Substitutions in a minibinder against a cyclic nucleotide-binding domain-containing protein

The target is a cyclic nucleotide-binding domain-containing protein from Betaproteobacteria; the sequence shown may be a single domain of it.

Target sequence: MNERDIDRFVKLIYAAPLGDYIGRNGAEMLVGCLSDEPVVTLKKGELLYRKGDLAENFFIVIDGHLARLREGDTPGKESIVHVLAKGDLVGEINFFDGTPRSLTVRALEDASLLRFEEAHVKPMLMQNPQIMYDFMRAVIKRVNHVATVIAEQEMELQQYILNAGRQRR

Starting binder, the first parent: MINKFAYNSIKLIVEAGISVDEIEEFFEKNEEFKIKYPIYVDDDAIRYLRNFLDAAREVKKERQ

Predicted structure:
């Protein structure tokens, strides 16, 4: 991985919400954990991972959009839990607690992601407790943000349904 | 019962000088959000919060 890629990825992480917590030093330490070919590319419709897969890595979206998917009550039907965009963490919770992937993640369009491997990241975090704590805080704040966005979208949909029902009457 | 990674992580964080009371308070405040929006928070998020909050409480007990 060359110096231009290092600088680009540090900027990506630092500009993302995670960077607000771990700072530039934390972003640099994370980039230091990357493999030689850390970029994963997906074509529209391809899976990043499936429910049940081992969670030995997490990702940050470089470009494109992906969806976290839950199987519906109808076999073969998936519903979008939420949409992931540039700068978003993907799969970070299963990474931290060592549990299998709870949801499938699929590219909604051509996408690229920065891959972080457990074998490199966890030792760095254990040697840098302040960065580890900052990262843990960032994860929970992201969870709260995602839940808020979903709740607001649900409220907007309910208002739309109520207005449509009134007009039919 | 206690998630091993969460416990070891909190223990190292506290040993590095970060207040266990502040850690517990942070996770407790964010647990209240889960109670308010339970249908919008996925199971991973719930487990994550509980693992680290339980770990913080266990480390706090050990230091008392």
């Amino acid at each position: 991985m060359n110096e231009r890629d290092i600088d680009r990825f540090v900027k990506l992480i630092y500009a993302a919400p995670l960077g607000d917590y771990i700072g530039r030093n934390g972003a640099e330490m994370l980039v230091g954990c990357l493999s030689d070919e850390p970029v994963v590319t997906l074509k529209k419709g391809e899976l990043l991972y499936r429910k049940g897969d081992l969670a030995e890595n997490f990702f940050i979206v470089i470009d494109g959009h992906l969806a976290r998917l839950r199987e519906g009550d109808t076999p073969g039907k998936e519903s979008i839990v939420h949409v992931l965009a540039k700068g978003d963490l993907v799969g970070e919770i299963n990474f931290f607690d060592g549990t299998p992937r709870s949801l499938t993640v699929r590219a909604l369009e051509d996408a690229s992601l920065l891959r972080f491997e457990e074998a490199h990241v966890k030792p760095m975090l254990m040697q840098n407790p302040q960065i580890m704590y900052d990262f843990m805080r960032a994860v929970i704040k992201r969870v709260n943000h995602v839940a808020t966005v979903i709740a607001e979208q649900e409220m907007e949909l309910q208002q739309y349904i109520l207005n449509a029902g009134r007009q039919r009457r | 019962m206690i998630n091993k990674f969460a416990y070891n992580s909190i223990k190292l964080i506290v040993e590095a000088g970060i207040s266990v009371d502040e850690i517990e308070e942070f996770f407790e405040k964010n647990e209240e959000f889960k109670i308010k929006y339970p249908i919008y928070v996925d199971d991973d998020a719930i487990r994550y919060l509980r693992n680290f909050l339980d770990a913080a409480r266990e480390v706090k007990k050990e230091r008392q």

Every structure and every effect on binding described here is computed from modelled complexes, not measured.

Variant 1. The substitution is Tyr48 to Phe, in the binder's third helix. In the parent, Tyr48 lies against the target's Ile93, Phe96, Val139 and Ile140, and its side chain hydrogen-bonds to the backbone of the target's Met136. Under this substitution, the interface is predicted to become neither stronger nor weaker, so the parent stays. Phe48 keeps all four neighbours and adds contact with Met136, but the hydrogen bond is gone. Retained ring packing probably offsets that loss.

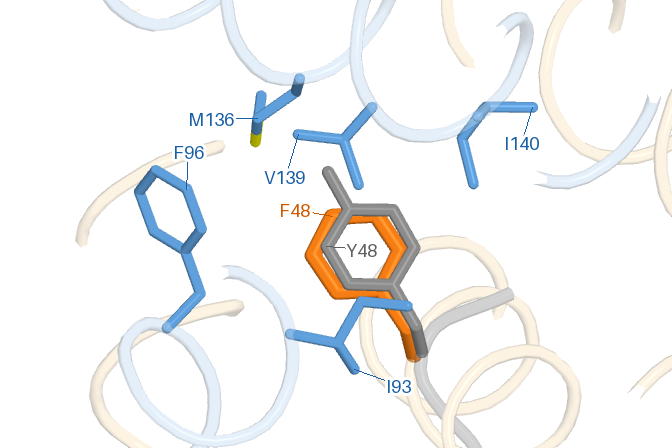
Tyr48 to Phe, with the old side chain in gray, the new one in orange, and the target's Ile93, Phe96, Met136, Val139 and Ile140 in blue. In every panel, a dashed line is a polar contact in that particular model; only those that persist from model to model count as bonds in the text.

Variant 2. The substitution is Phe52 to Leu, further along the third helix. Phe52 touches one target residue, Met136. Put simply, the change is predicted to make this binder stick to the target much more tightly, and the Leu52 design becomes the parent. Leu52 still meets Met136, and the binder's Ile10 now reaches it too. The smaller side chain may leave room for both, though such modest changes in contact do not fully explain so large an effect.

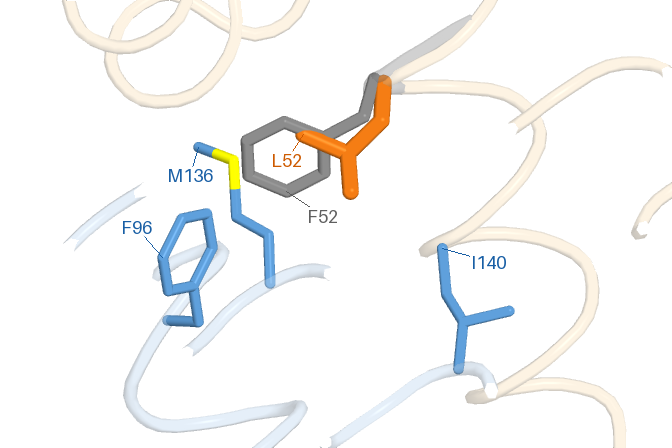
Phe52 to Leu, shown with the target's Phe96, Met136 and Ile140.

Variant 3. The substitution is Phe5 to Tyr, in the first helix. Phe5 sits against the target's Phe96, Lys122 and Met126. Target engagement is predicted to be comparable to that of the parent, which is kept. Tyr5 moves to the target's Asp97 and Gly98. Elsewhere, the binder's Asn30 gains a hydrogen bond to Lys141, while Tyr48 loses its bond to the Met136 backbone. Tyrosine's added hydroxyl may suit the more polar surroundings, with gains and losses roughly cancelling.

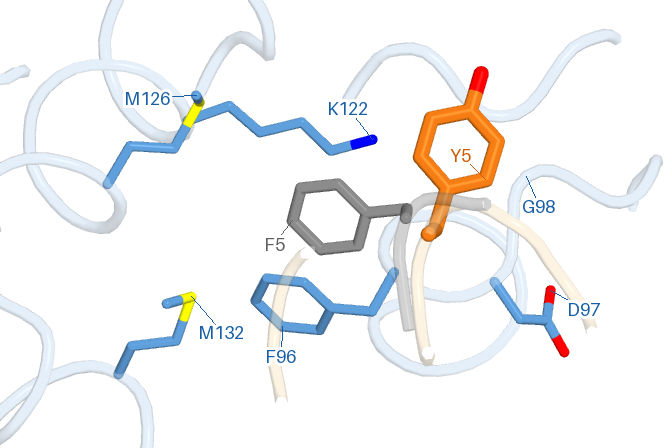
Phe5 to Tyr, shown with the target's Phe96, Asp97, Gly98, Lys122, Met126 and Met132.

Variant 4. The substitution is Tyr40 to Leu, in the loop before the third helix. Tyr40 covers the target's Ala147, Ile150, Ala151 and Glu154. Under this substitution, the interface is predicted to become much weaker, and the parent stays. The variant's complex cannot be modelled with confidence, so no new contacts can be read. A likely reason is that leucine, smaller and without an aromatic ring, cannot cover the same surface.

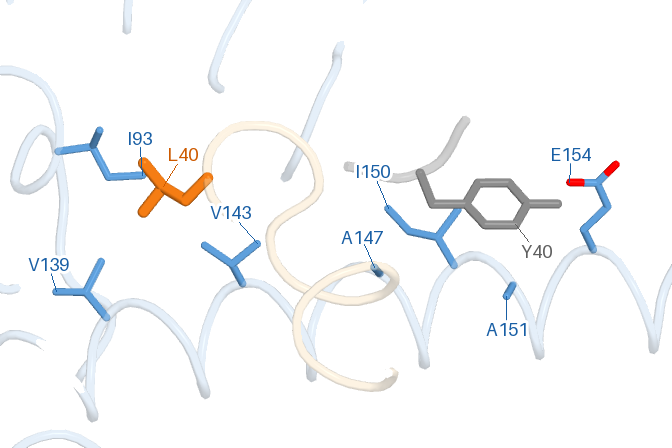
Tyr40 to Leu, with the variant laid onto the parent's pose, beside the target's Ile93, Val139, Val143, Ala147, Ile150, Ala151 and Glu154.

Variant 5. The substitution is Glu22 to Gln, in the second helix. Glu22 is at the margin of the interface, only just within reach of the target's Tyr133. Put simply, the binder is predicted to stick to the target just as before, and the parent is retained. Gln22 has the same marginal contact. The change removes a negative charge, but the side chain probably does too little here for that to matter.

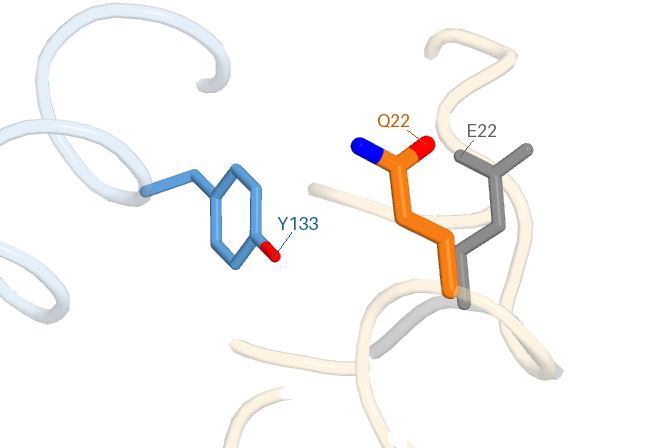
Glu22 to Gln, shown with the target's Tyr133.

Variant 6. The substitution is Phe26 to Ala, also in the second helix. Phe26 lies across the target's Arg137, Ile140 and Lys141. Target engagement is predicted to be reduced relative to the parent, which is kept. Ala26 loses all three neighbours and only grazes Tyr133. Phe5, Phe27 and Leu52 of the binder each pick up a target contact, but these do not appear to compensate. A methyl group is probably too small to fill the space of the ring.

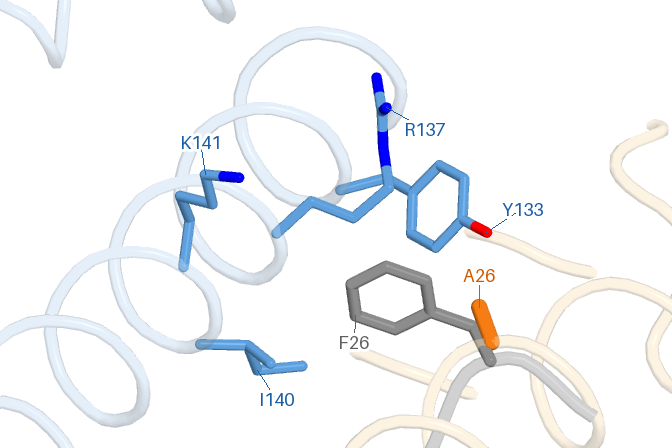
Phe26 to Ala, shown with the target's Tyr133, Arg137, Ile140 and Lys141.

Variant 7. Two substitutions come together: Ile23 to Trp in the second helix and Leu52 to Met in the third. Ile23 rests against the target's Tyr133, and Leu52 against Met136. Under this pair, the interface is predicted to become much weaker, and the parent stays. Again the complex cannot be modelled with confidence. Tryptophan is far bulkier than isoleucine and may not fit, but the pair does not show which substitution is responsible.

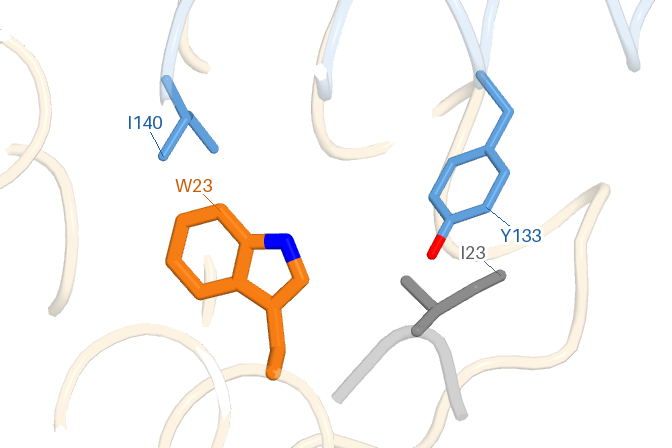
Ile23 to Trp, with the variant laid onto the parent's pose, beside the target's Tyr133 and Ile140.

Variant 8. Two substitutions again, both in the first helix: Asn8 to Asp and Leu12 to Ala. Asn8 sits at the edge of the target's Met126, while Leu12 is in full contact with it. Put simply, the pair is predicted to make this binder stick to the target more tightly, and the double variant becomes the parent. Asp8 and Ala12 have only marginal contacts, but elsewhere Asn3 gains Asp97, Phe5 gains Met132 and Leu52 gains Phe96. The smaller Ala12 may let neighbouring side chains settle closer, though the two changes are not separated.

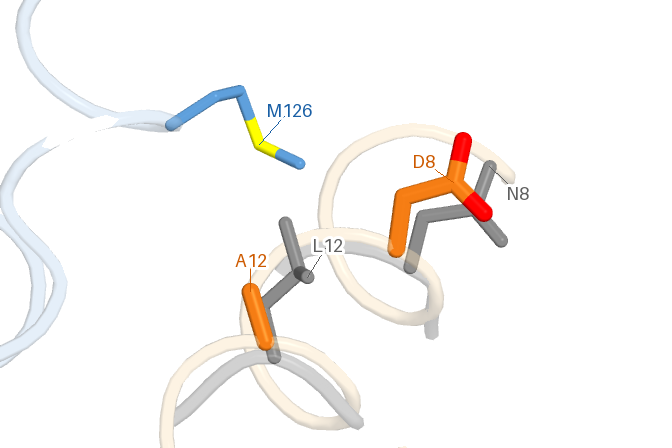
Asn8 to Asp and Leu12 to Ala, shown with the target's Met126.

Variant 9. The substitution is Ile13 to Thr, in the first helix. Ile13 is surrounded by the target's Pro129, Met132, Tyr133 and Met136. Target engagement is predicted to be reduced relative to the parent, which stays. Thr13 keeps only Tyr133, while Asp8 gains contact with Met126. Threonine is smaller and more polar than isoleucine, which probably suits this largely hydrophobic pocket less well.

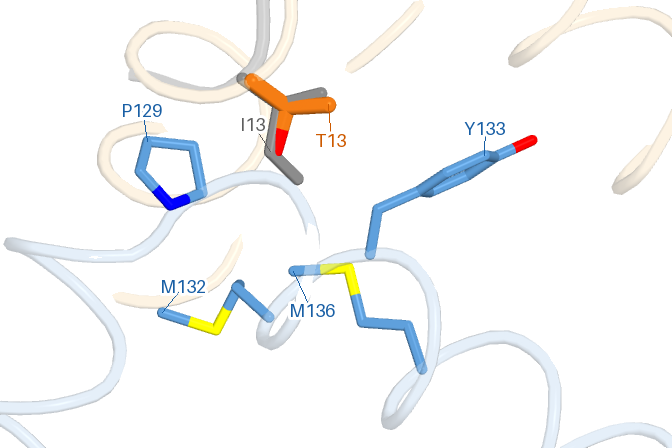
Ile13 to Thr, shown with the target's Pro129, Met132, Tyr133 and Met136.

Variant 10. The substitution is Phe27 to Leu, in the second helix. In this parent, Phe27 rests against the target's Ile140. Under this substitution, the interface is predicted to become neither stronger nor weaker, and the parent is kept. Leu27 has only a slight contact with Ile140, and Phe5, Ile13 and Tyr48 each lose one target neighbour. Leucine does remain hydrophobic, but the contacts alone would suggest some weakening and do not explain the result.

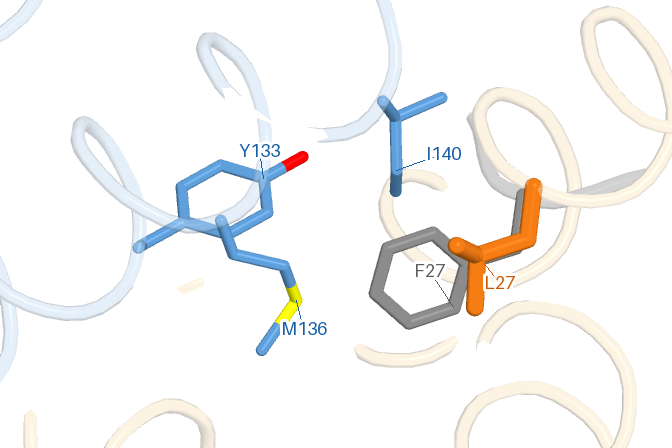
Phe27 to Leu, shown with the target's Tyr133, Met136 and Ile140.

Variant 11. The substitution is Tyr48 to Pro, returning to the third helix. Tyr48 has the target neighbours and the hydrogen bond described for variant 1. Put simply, the binder is predicted to stick to the target just as before, and the parent stays. Pro48 touches only Ile93 and Asp97, and Tyr40 loses Ala147 and Ile150. In exchange, Phe5 reaches Phe95, Ser9 reaches Phe96, and the backbones of the binder's Ala6 and the target's Phe96 hydrogen-bond. These gains may balance the losses, although proline often disturbs helices and the result deserves caution.

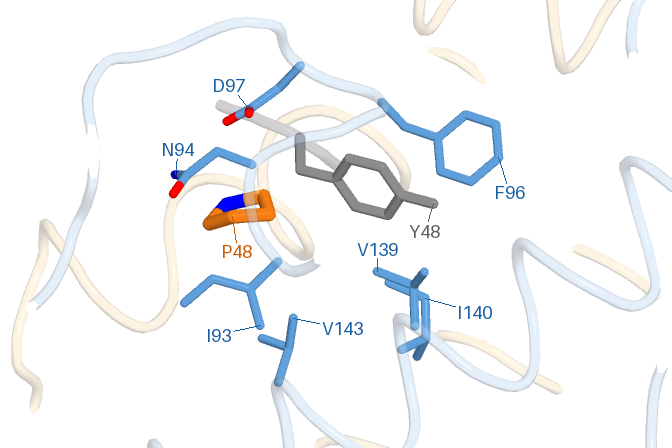
Tyr48 to Pro, shown with the target's Ile93, Asn94, Phe96, Asp97, Val139, Ile140 and Val143.

Variant 12. The substitution is Ile23 to Ala, in the second helix. Ile23 has one target neighbour, Tyr133. Target engagement is predicted to be greatly reduced relative to the parent, which is kept. No trustworthy model of the complex emerges, so new contacts are unknown. Alanine offers much less hydrophobic surface to Tyr133, yet one lost contact does not fully account for so large a drop.

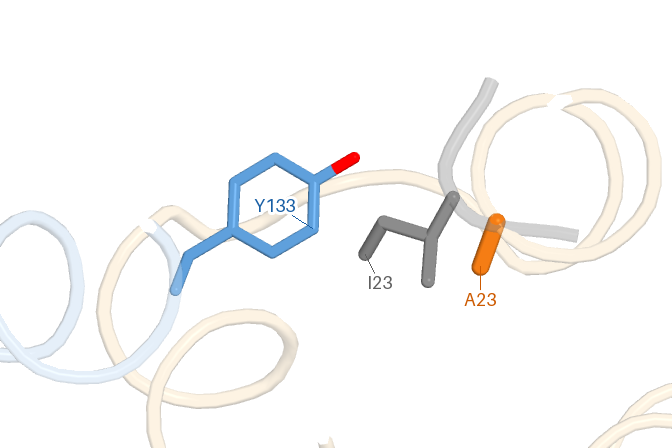
Ile23 to Ala, with the variant laid onto the parent's pose, beside the target's Tyr133.

Variant 13. The substitution is Phe26 to Trp, in the second helix. Phe26 touches the target's Arg137, Ile140 and Lys141. Under this substitution, the interface is predicted to become stronger, and the Trp26 design becomes the parent. Trp26 meets the same three residues. Its larger aromatic surface may cover Ile140 more fully and sit favourably beside the two positive charges.

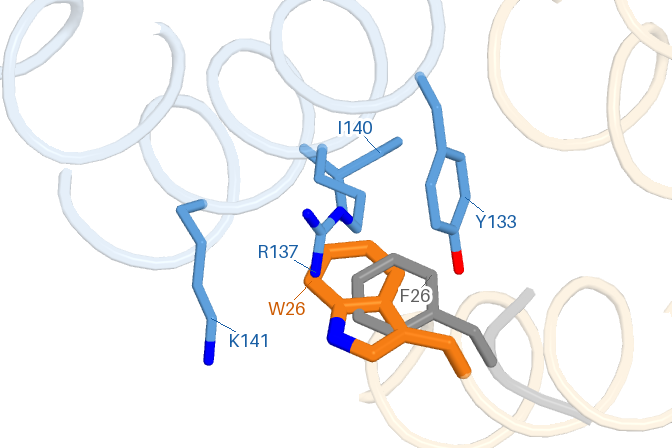
Phe26 to Trp, shown with the target's Tyr133, Arg137, Ile140 and Lys141.

Variant 14. The substitution is Ala16 to Gly, near the end of the first helix. Ala16 rests against the target's Pro129. Put simply, the change is predicted to make this binder stick to the target less tightly, and the parent stays. Gly16 hardly meets Pro129, Asn3 loses Asp97, and Phe5 loses Met126 and Met132. Glycine has no side chain to offer and makes a helix more flexible, which may loosen this whole segment.

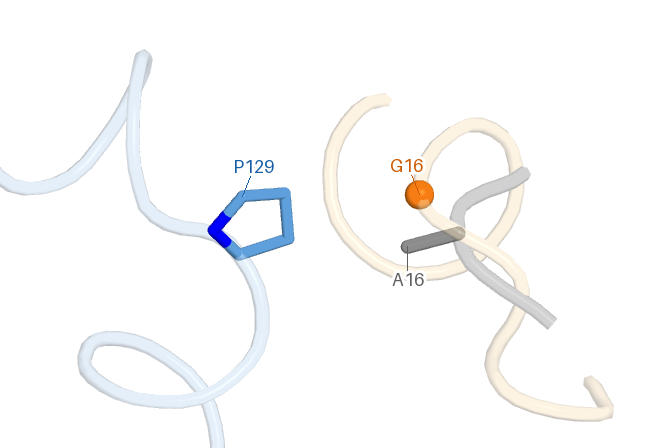
Ala16 to Gly, shown with the target's Pro129.

Variant 15. Two substitutions come together: Phe5 to Lys in the first helix and Trp26 to Phe in the second. Phe5 touches the target's Phe96, Lys122, Met126 and Met132; Trp26 touches Arg137, Ile140 and Lys141. Target engagement is predicted to be greatly reduced relative to the parent, which is kept. Phe26 holds the same three residues. Lys5 shifts to Asp97 and Gly98 and forms a salt bridge with Glu118, but gives up the hydrophobic contacts. That exchange is probably unfavourable, though the pair leaves each share unsettled.

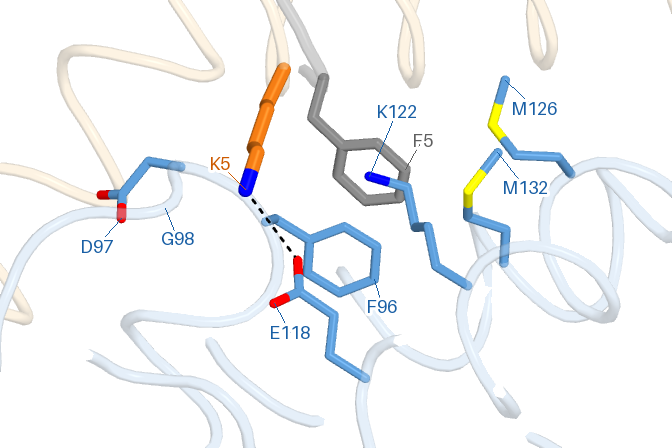
Phe5 to Lys, shown with the target's Phe96, Asp97, Gly98, Glu118, Lys122, Met126 and Met132.

Variant 16. The substitution is Ala12 to Phe, in the first helix. Ala12 is only marginally in contact with the target's Met126 and Pro129. Under this substitution, the interface is predicted to become weaker, and the parent stays. Phe12 gains Met126, Gln127, Pro129 and Met132, but Phe5 loses both methionines and Asn3 loses Asp97. The bulky ring probably displaces contacts that were already serving the binder.

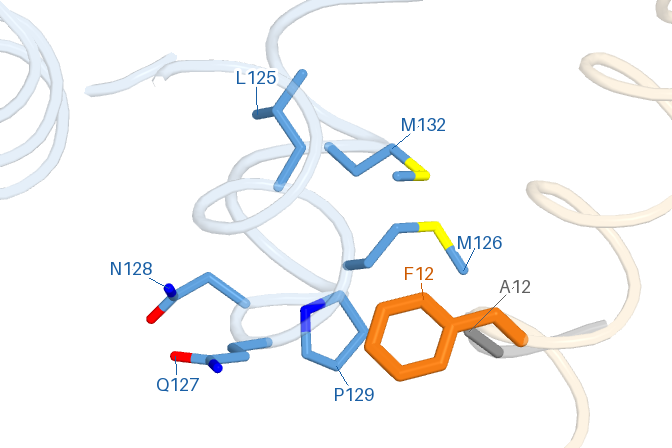
Ala12 to Phe, shown with the target's Leu125, Met126, Gln127, Asn128, Pro129 and Met132.

Variant 17. The substitution is Tyr48 to Glu, in the third helix. Tyr48 still has its four hydrophobic target neighbours and its bond to the Met136 backbone. Put simply, the change is predicted to make this binder stick to the target much less tightly, and the parent is kept. Glu48 keeps Ile93 and Phe96, and its side chain hydrogen-bonds to the backbone of Phe96 and Asp97. However, its negative charge sits near that of Asp97, and repulsion there is a likely cause.

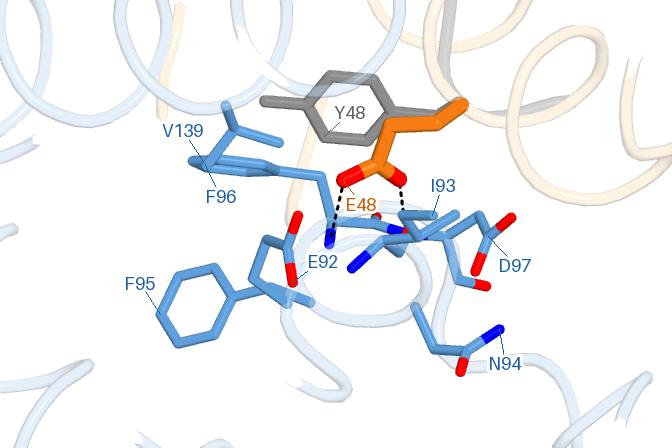
Tyr48 to Glu, shown with the target's Glu92, Ile93, Asn94, Phe95, Phe96, Asp97 and Val139.

Variant 18. Two substitutions come together in the second helix: Ile23 to Val and Trp26 to Phe. Ile23 rests against the target's Tyr133, and Trp26 against Arg137, Ile140 and Lys141. Target engagement is predicted to be reduced relative to the parent, which stays. Val23 and Phe26 keep all these neighbours, while the binder's Val41 loses the target's Val143. Both new side chains are smaller, and restoring Phe26 reverses the change made in variant 13, so valine's own share is unclear.

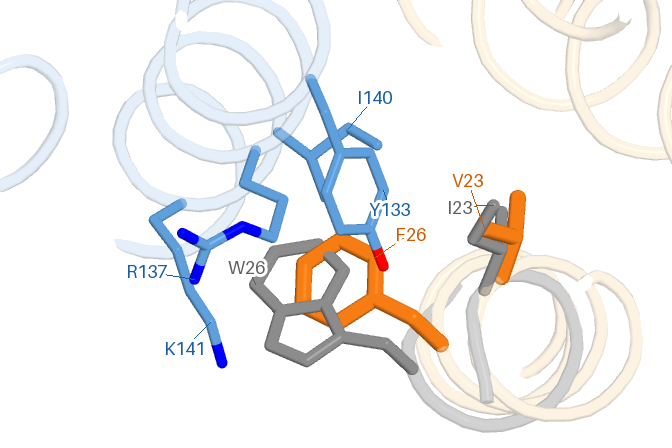
Ile23 to Val and Trp26 to Phe, shown with the target's Tyr133, Arg137, Ile140 and Lys141.

The best design overall is therefore variant 13, which carries Asn8 to Asp, Leu12 to Ala, Phe26 to Trp and Phe52 to Leu. It is predicted to bind far better than the starting binder.

Final binder: MINKFAYDSIKAIVEAGISVDEIEEWFEKNEEFKIKYPIYVDDDAIRYLRNLLDAAREVKKERQ

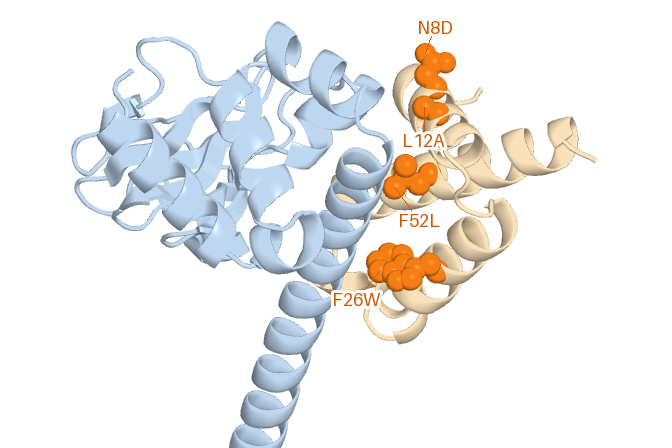
The whole final complex, with the target in pale blue, the binder in pale orange, and the side chains that differ from the start as orange spheres.

What this target wants from a binder, as far as the predictions show, is a well-fitted hydrophobic surface. They favor a large aromatic at position 26, with Trp above Phe and Phe above Ala, against the target's Arg137, Ile140 and Lys141. They favor Tyr over Leu at position 40, over Ala147 to Glu154, and Ile at positions 13 and 23, facing the region around Tyr133. Position 23 appears sensitive to trimming to Ala; the larger Trp and the smaller Val were tried only alongside other changes.

Size matters in both directions. Leu is favored over Phe at position 52, and Ala over Gly at position 16. At position 12, Ala is favored over Phe, while its advantage over Leu was seen only together with Asp8. Position 5 accepts Phe or Tyr; Lys looks unpromising there, though it was tested only with Phe26. Position 48 tolerates Tyr, Phe and even Pro, but not the negative charge of Glu near the target's Asp97. Positions 22 and 27 tolerate the single changes tried.

The final model also shows salt bridges from the binder's Asp42 to the target's Arg68 and from Arg47 to Asp97. Neither was tested by substitution, but keeping them is reasonable. The main things to avoid are shrinking the side chains that fill the hydrophobic surface, crowding the first helix, and placing negative charge beside Asp97.